Side-chain replacements in a nanobody against a Pseudomonas DUF6630 protein

The target was a DUF6630 domain-containing protein from Pseudomonas.

Target sequence: MNPIDPLSFQRIITAHGNVEGAAYFDAEESLVHDVFADRIVFQTNYLDYRSYEVDLAEGSVRVRKTRLDNYSRGHKAQVIDDDMDDEDWAELGSLWQRLSHDLDTQEQGPQPDLAETLADLFDCLFDEARAQALIQNIPVPTGQWDWAWTQVESALTEANQLAGFEWKEWSSYGVDAVNALAPLRQLGIEIPAPERKAIDAINRANDWERALLQYFNAQLEAHDLKLLAIGTHFDEYQAFACLPMNGLGLINALEIMGRLGIVYKY

Starting nanobody sequence: EVQLVESGGGVVQPGGSLRLSCAASGFKISSRITYWYRQAAGIERELIATIHVNGILYYVDSVKGRFTISRDNSENTMYLQMNSLRAEDTGLYYCARFRHVWSPDSYWGQGTLVTVSS

Modelled complex:
Amino acid sequence: MNPIDPLSFQRIITAHGNVEGAAYFDAEESLVHDVFADRIVFQTNYLDYRSYEVDLAEGSVRVRKTRLDNYSRGHKAQVIDDDMDDEDWAELGSLWQRLSHDLDTQEQGPQPDLAETLADLFDCLFDEARAQALIQNIPVPTGQWDWAWTQVESALTEANQLAGFEWKEWSSYGVDAVNALAPLRQLGIEIPAPERKAIDAINRANDWERALLQYFNAQLEAHDLKLLAIGTHFDEYQAFACLPMNGLGLINALEIMGRLGIVYKY
Amino acid sequence: EVQLVESGGGVVQPGGSLRLSCAASGFKISSRITYWYRQAAGIERELIATIHVNGILYYVDSVKGRFTISRDNSENTMYLQMNSLRAEDTGLYYCARFRHVWSPDSYWGQGTLVTVSS
Repeated sequence: MNPIDPLSFQRIITAHGNVEGAAYFDAEESLVHDVFADRIVFQTNYLDYRSYEVDLAEGSVRVRKTRLDNYSRGHKAQVIDDDMDDEDWAELGSLWQRLSHDLDTQEQGPQPDLAETLADLFDCLFDEARAQALIQNIPVPTGQWDWAWTQVESALTEANQLAGFEWKEWSSYGVDAVNALAPLRQLGIEIPAPERKAIDAINRANDWERALLQYFNAQLEAHDLKLLAIGTHFDEYQAFACLPMNGLGLINALEIMGRLGIVYKY
Repeated sequence: EVQLVESGGGVVQPGGSLRLSCAASGFKISSRITYWYRQAAGIERELIATIHVNGILYYVDSVKGRFTISRDNSENTMYLQMNSLRAEDTGLYYCARFRHVWSPDSYWGQGTLVTVSS
């Protein structure tokens, strides 16, 4: 059954929501959810990119479950409506409980706008000179759902800190793409091609995407680097960023990415 | 230019309370993870409390239930309320914010001294 109390929902969107969508970072899931003046959109880490859009109608909480069509990769995402099942209700209940608890204990105040939030991310991700140059050139937000990601993708690509490849080609083309990234080149790091046994074990794992990322990250850890899959959603062709494993610095960058609607896995 | 200035330290008896302040300039305190460290004589700095952008709070076990981190966004100031103070809480207290992910360092305040003694 729907776990969301209408009065609590109304209180949360009234206190924390805005027209542009206030970002809430769910630290347990490493995901961002958007709190609008009239609705909340919860994101998930599933391969089908399912999300729950929650609003009020006539004092009742309504939930719209959606997911992205697999055919939408590399282009516009196509949203497909779906039915809620018992596991969906349980998941939504967990997401709601964390969000509502955290926001009830959070300081009240206006949320920063998209351009300001992007500037904060650039200041976290890049050295002072590059960050300043990027910040000075932030365009006016267009209202496109992927506006922030487009700017981040361009900046990371320009720094040679972002590679793109298909998940299934991780062990061949993917290894080459990661080895070509500036952080690895600058430190003289070369991740070896995986042995057949490792490839087979990873590809058979229940969470094979995390397992393949662990193959890379087990070797990057000694160099204080981390590889992340990032984007607006997870797709068959995926962007991967190489960033420093800098404790609270990386956590702060990931939180700001979440506020911009950028999801990540590692 | 990013600056952090601590104040509110002093001498207090065991079981007493103090409230530390960290005035920030050059950035909005609400837009960054900020944190408190302490340093006892001859010991490395210890992270003790963190406030996240969305207001989520983290504490090291030795201060949970006794210390409360908070901020006032209109004053651009972070606070540390320290209750039930113990002799082992004596030290120099710093507030901080990291520079960027490629830097091993943070922006630090000058520190404010807390002495818990009879």

Nothing was measured at the bench; all structures and effects on binding were computed.

The first mutant changed K to R at position 28, in the binder's CDR1 (numbering runs sequentially along each chain). The lysine had rested against target E116 in a salt bridge. The predicted consequence for complex formation was a gain, and this mutant became the current lead. Arginine kept that bridge, added one to target D120, hydrogen-bonded to the E116 backbone and touched P112. Its broad guanidinium probably spanned the acidic helix better than an amine could.

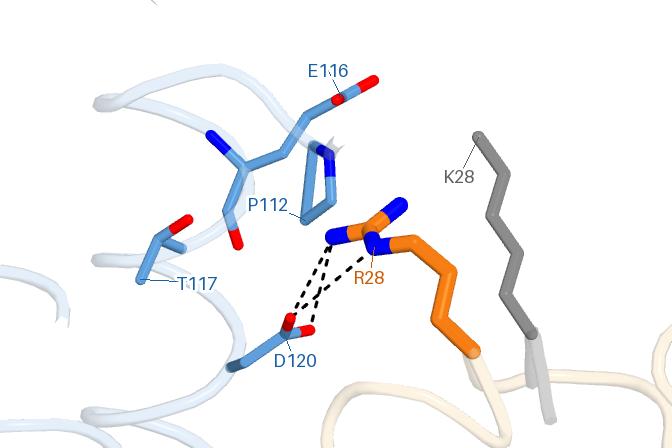
K to R at position 28 beside target P112, E116, T117 and D120, with the old side chain gray, the new one orange and target residues blue. Dashes in these pictures mark polar contacts in a single prediction; only those that persist from model to model count as bonds in the text.

Next came Y to K at position 107, in CDR3, where tyrosine had hydrogen-bonded to target E128. The computed effect on binding was strongly unfavorable. The mutant could not be placed reliably on the target, so no contacts explained the result, but a positive charge was evidently no substitute for tyrosine.

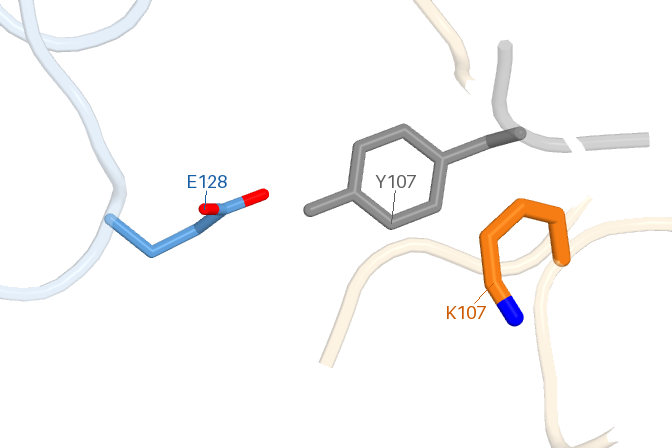
Y to K at position 107, overlaid on the earlier design's pose, with target E128.

R to K at position 32 altered a CDR1 arginine that had paired with target D123, leaned on C124 and hydrogen-bonded to N252. This mutant was predicted to bind far more weakly than the current lead. Lysine retained the salt bridge and found the target's D120 backbone, but gave up C124 and N252, suggesting that charge alone was insufficient here.

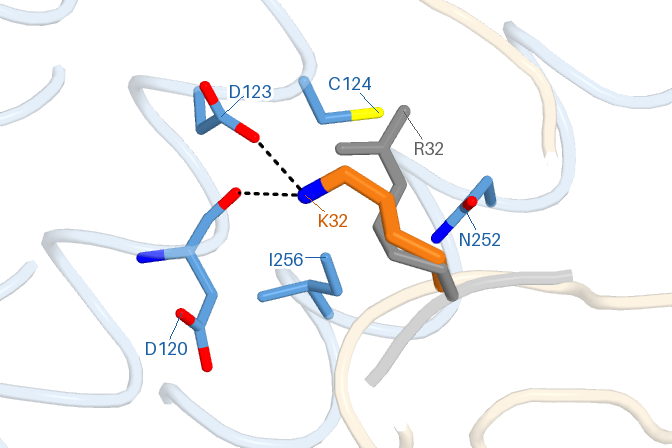
R to K at position 32, with target D120, D123, C124 and N252.

R to W at position 28 exchanged the arginine bridging target E116 and D120 for an indole. The modelled consequence was a large loss in complex formation. No dependable pose emerged, though a bulky, neutral ring would presumably be a poor partner for those carboxylates.

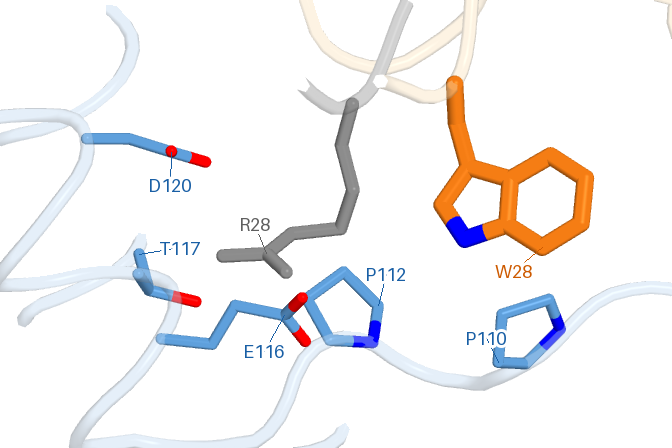
R to W at position 28, with target P112, E116, T117 and D120.

R to F at position 32 put a phenyl ring where arginine had met target D123, C124 and N252. The prediction for binding was favorable, and the replacement joined R28 in the current lead. The ring lay against target D120; elsewhere, the backbone of binder H100 gained a hydrogen bond to target N246, while binder R97 lost its salt bridge to target D123. Given how lysine had fared, a flat group against this helix seemed to matter more than charge.

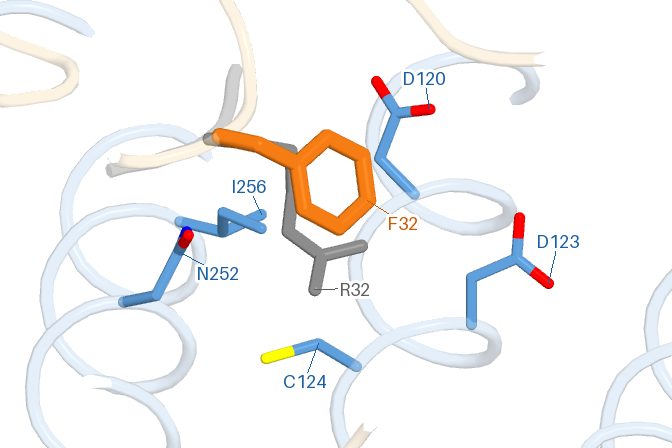
R to F at position 32, with target D120, D123, C124 and N252.

Y to T at position 107 kept a hydroxyl but shortened the side chain that had reached target E128. Binding was predicted to be weaker than for the current lead. Threonine made no lasting contact, and the binder shifted. Together with the lysine result, this suggested that E128 was best met by a hydroxyl held out on a long, rigid ring.

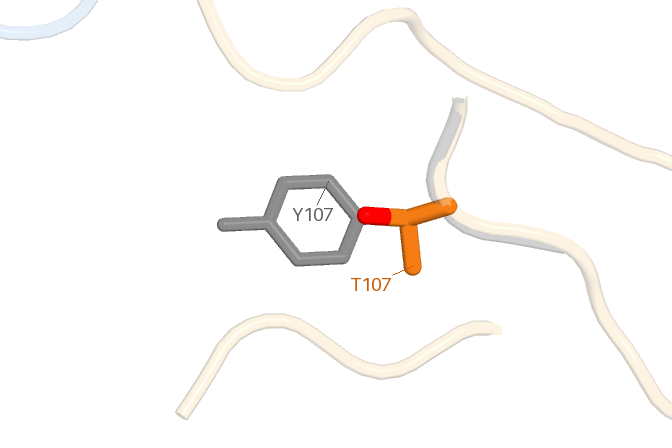
Y to T at position 107, with the old binder overlaid on the new pose and no target residue near enough to draw.

W to F at position 102 trimmed a CDR3 residue that had nestled among target Q161, P183, L225 and P244 and hydrogen-bonded to the L125 backbone. The predicted result was a large loss in complex formation. Phenylalanine held on to only Q161 and P244. The site probably needed both the indole's breadth and its NH donor.

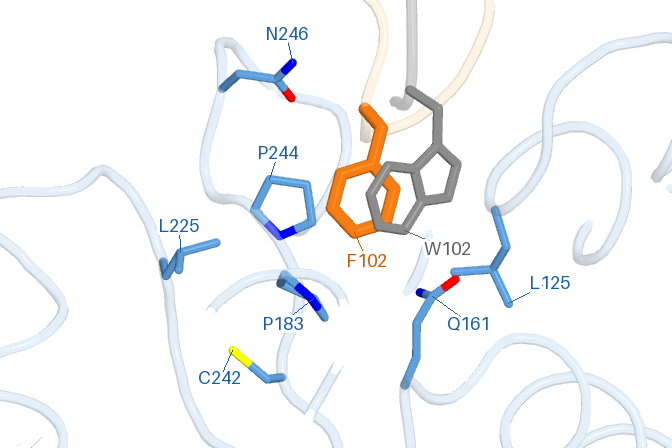
W to F at position 102, with target L125, Q161, P183, L225 and P244.

H to A at position 100 removed a CDR3 imidazole that had lain against target F126 and D127. The computed verdict on binding was strongly unfavorable. Alanine merely grazed target D123, C124 and F126, and the pose moved. Binder R99 lost its salt bridge to target E128, and binder W102 its hydrogen bond to target L125, so the histidine may have braced the surrounding loop.

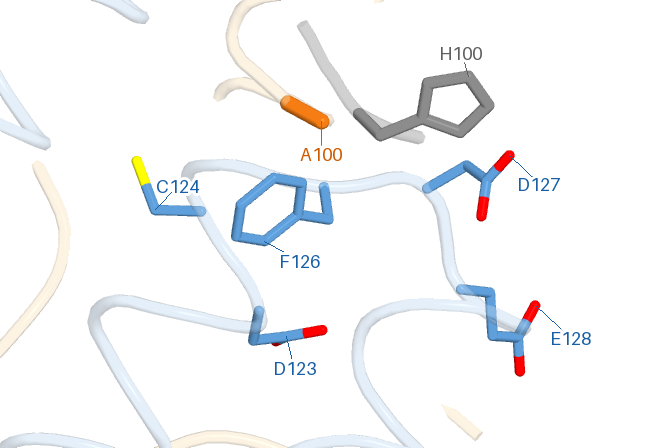
H to A at position 100, with target D123, C124, F126, D127 and E128.

In CDR2, H to S at position 52 replaced a ring that had both pressed against and hydrogen-bonded to target E255. This mutant was expected to bind more weakly than the current lead. Serine preserved the hydrogen bond without the packing, and the binder settled differently. New hydrogen bonds from binder N54 to target E255 apparently did not make up for the missing ring.

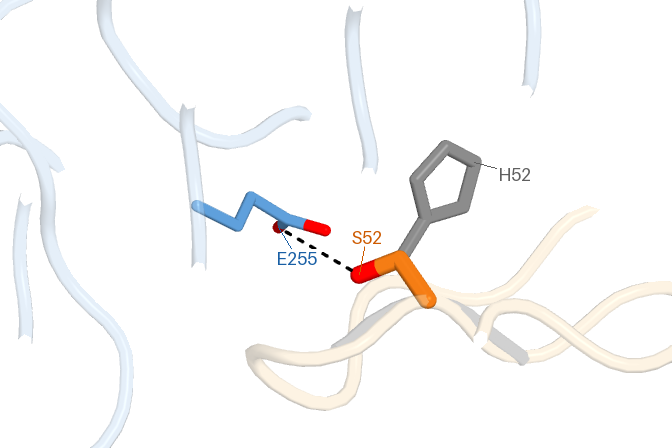
H to S at position 52, with the old binder overlaid on the new pose beside target E255.

F to R at position 98 introduced a charge where a CDR3 phenylalanine had touched target C124, G249 and N252. The modelled consequence for complex formation was a large loss. The pose was too uncertain to read, but a long, charged side chain was plausibly hard to bury against this uncharged patch.

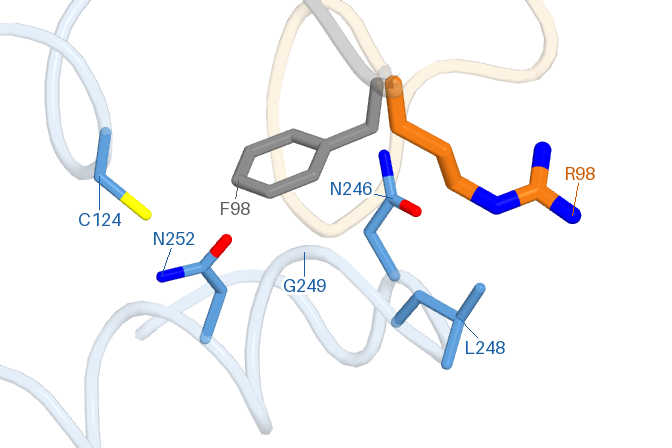
F to R at position 98, overlaid on the earlier design's pose, with target C124, L248, G249 and N252.

S to H at position 31 enlarged a CDR1 residue that had hydrogen-bonded to target D120 and, through its backbone, to N252. The predicted effect on binding was unfavorable. Histidine kept those bonds and also reached target T117 and R259, but binder R28 lost its salt bridge to D120. The larger residue may have won its contacts at its neighbor's expense.

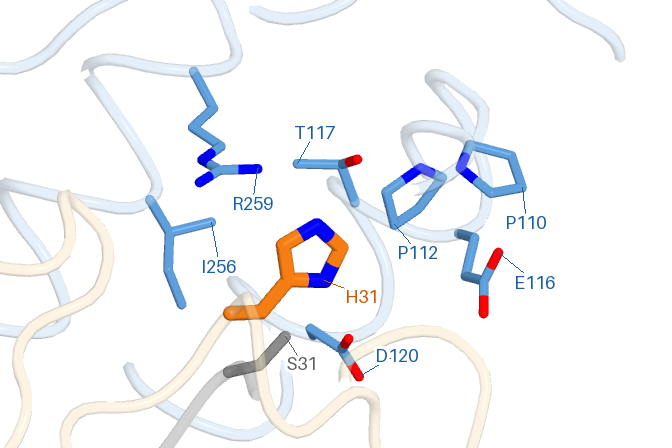
S to H at position 31, with target T117, D120 and R259.

I to F at position 33 changed a CDR1 residue seated against target L248, I251 and N252. Computed binding was weaker than that of the current lead. The ring retained these partners and added target E255, but the pose shifted and the backbone of binder V53 lost its hydrogen bond to that glutamate. The extra bulk probably nudged CDR2 out of position.

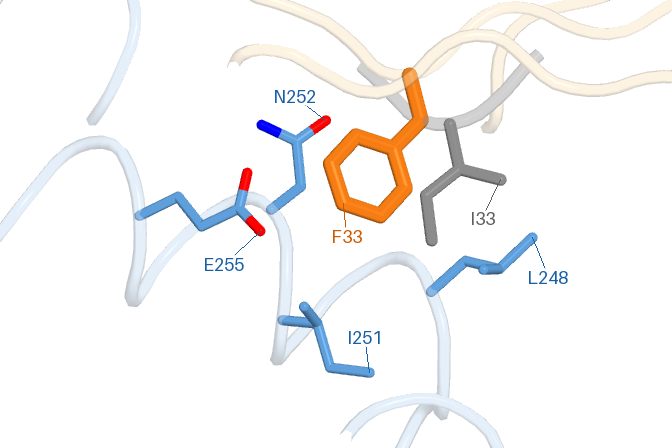
I to F at position 33, with target L248, I251, N252 and E255.

F to P at position 98 substituted proline for the ring contacting target C124, G249 and N252. The predicted consequence was a large gain in complex formation, and this mutant became the current lead. Proline sat against target L248 and G249, while binder F32 took up contact with target C124 and binder V101 relinquished it. Compact and uncharged, proline may have fitted more easily than phenylalanine or arginine while also stiffening CDR3; the contacts alone did not explain so large a gain.

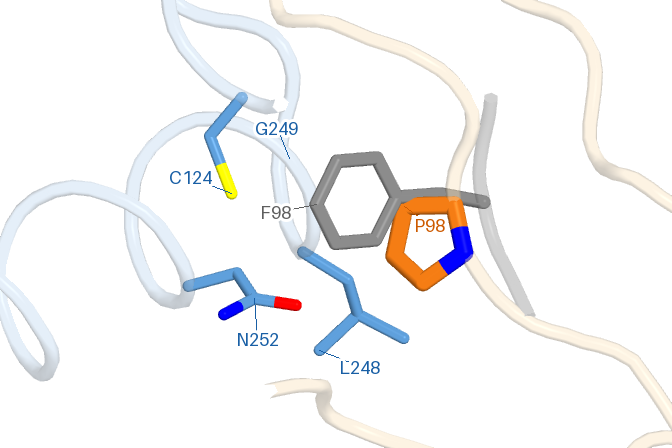
F to P at position 98, with target C124, L248, G249 and N252.

F to L at position 32 replaced the ring that by then covered target D120, D123 and C124. The computed call on binding was unfavorable. Leucine only brushed target N252 and I256, and binder R28, S31 and I33 each lost contact with part of the target. Hydrophobicity alone seemed inadequate, consistent with a preference for a flat side chain here.

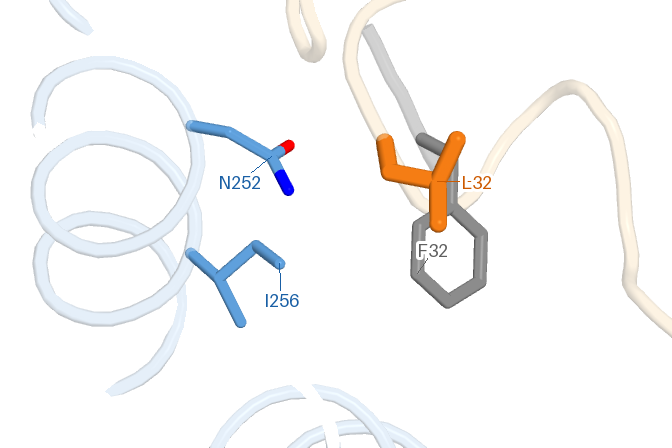
F to L at position 32, with the old binder overlaid on the new pose beside target N252 and I256.

The best design of the series carried K to R at position 28, R to F at position 32 and F to P at position 98. It ranked far above the start in predicted binding, with a confidently modelled interface.

Final nanobody sequence: EVQLVESGGGVVQPGGSLRLSCAASGFRISSFITYWYRQAAGIERELIATIHVNGILYYVDSVKGRFTISRDNSENTMYLQMNSLRAEDTGLYYCARPRHVWSPDSYWGQGTLVTVSS

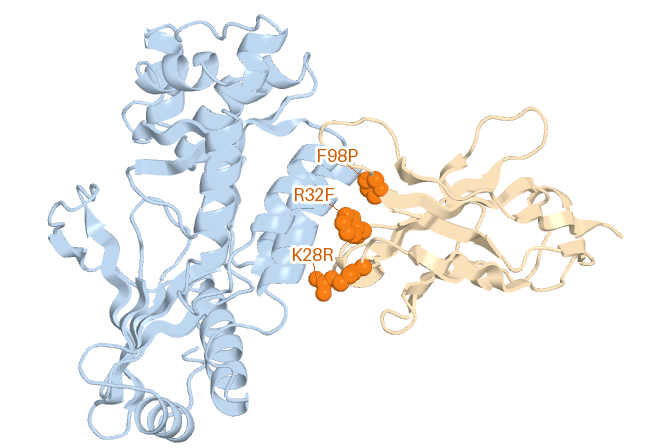
The whole final complex, with the target pale blue, the binder pale orange and side chains that differ from the start as orange spheres.

Overall, the predictions favored a binder whose CDR1 met the target's acidic helix with arginine at 28, a small hydrogen-bonding serine at 31 and a flat aromatic ring at 32. Against the target helix bearing L248 and E255, they preferred isoleucine at 33, histidine at 52 and a compact proline at 98. Further along CDR3, they favored histidine at 100 against target F126 and D127, a full indole at 102 donating to the target's L125 backbone, and tyrosine at 107 reaching target E128. They argued against shrinking the rings at 52, 100 and 102, adding bulk at 31 or 33, and using tryptophan at 28, leucine at 32 or threonine at 107. Acidic as this surface was, positive charge was no general remedy: lysine at 32 or 107 and arginine at 98 were all predicted to weaken binding sharply.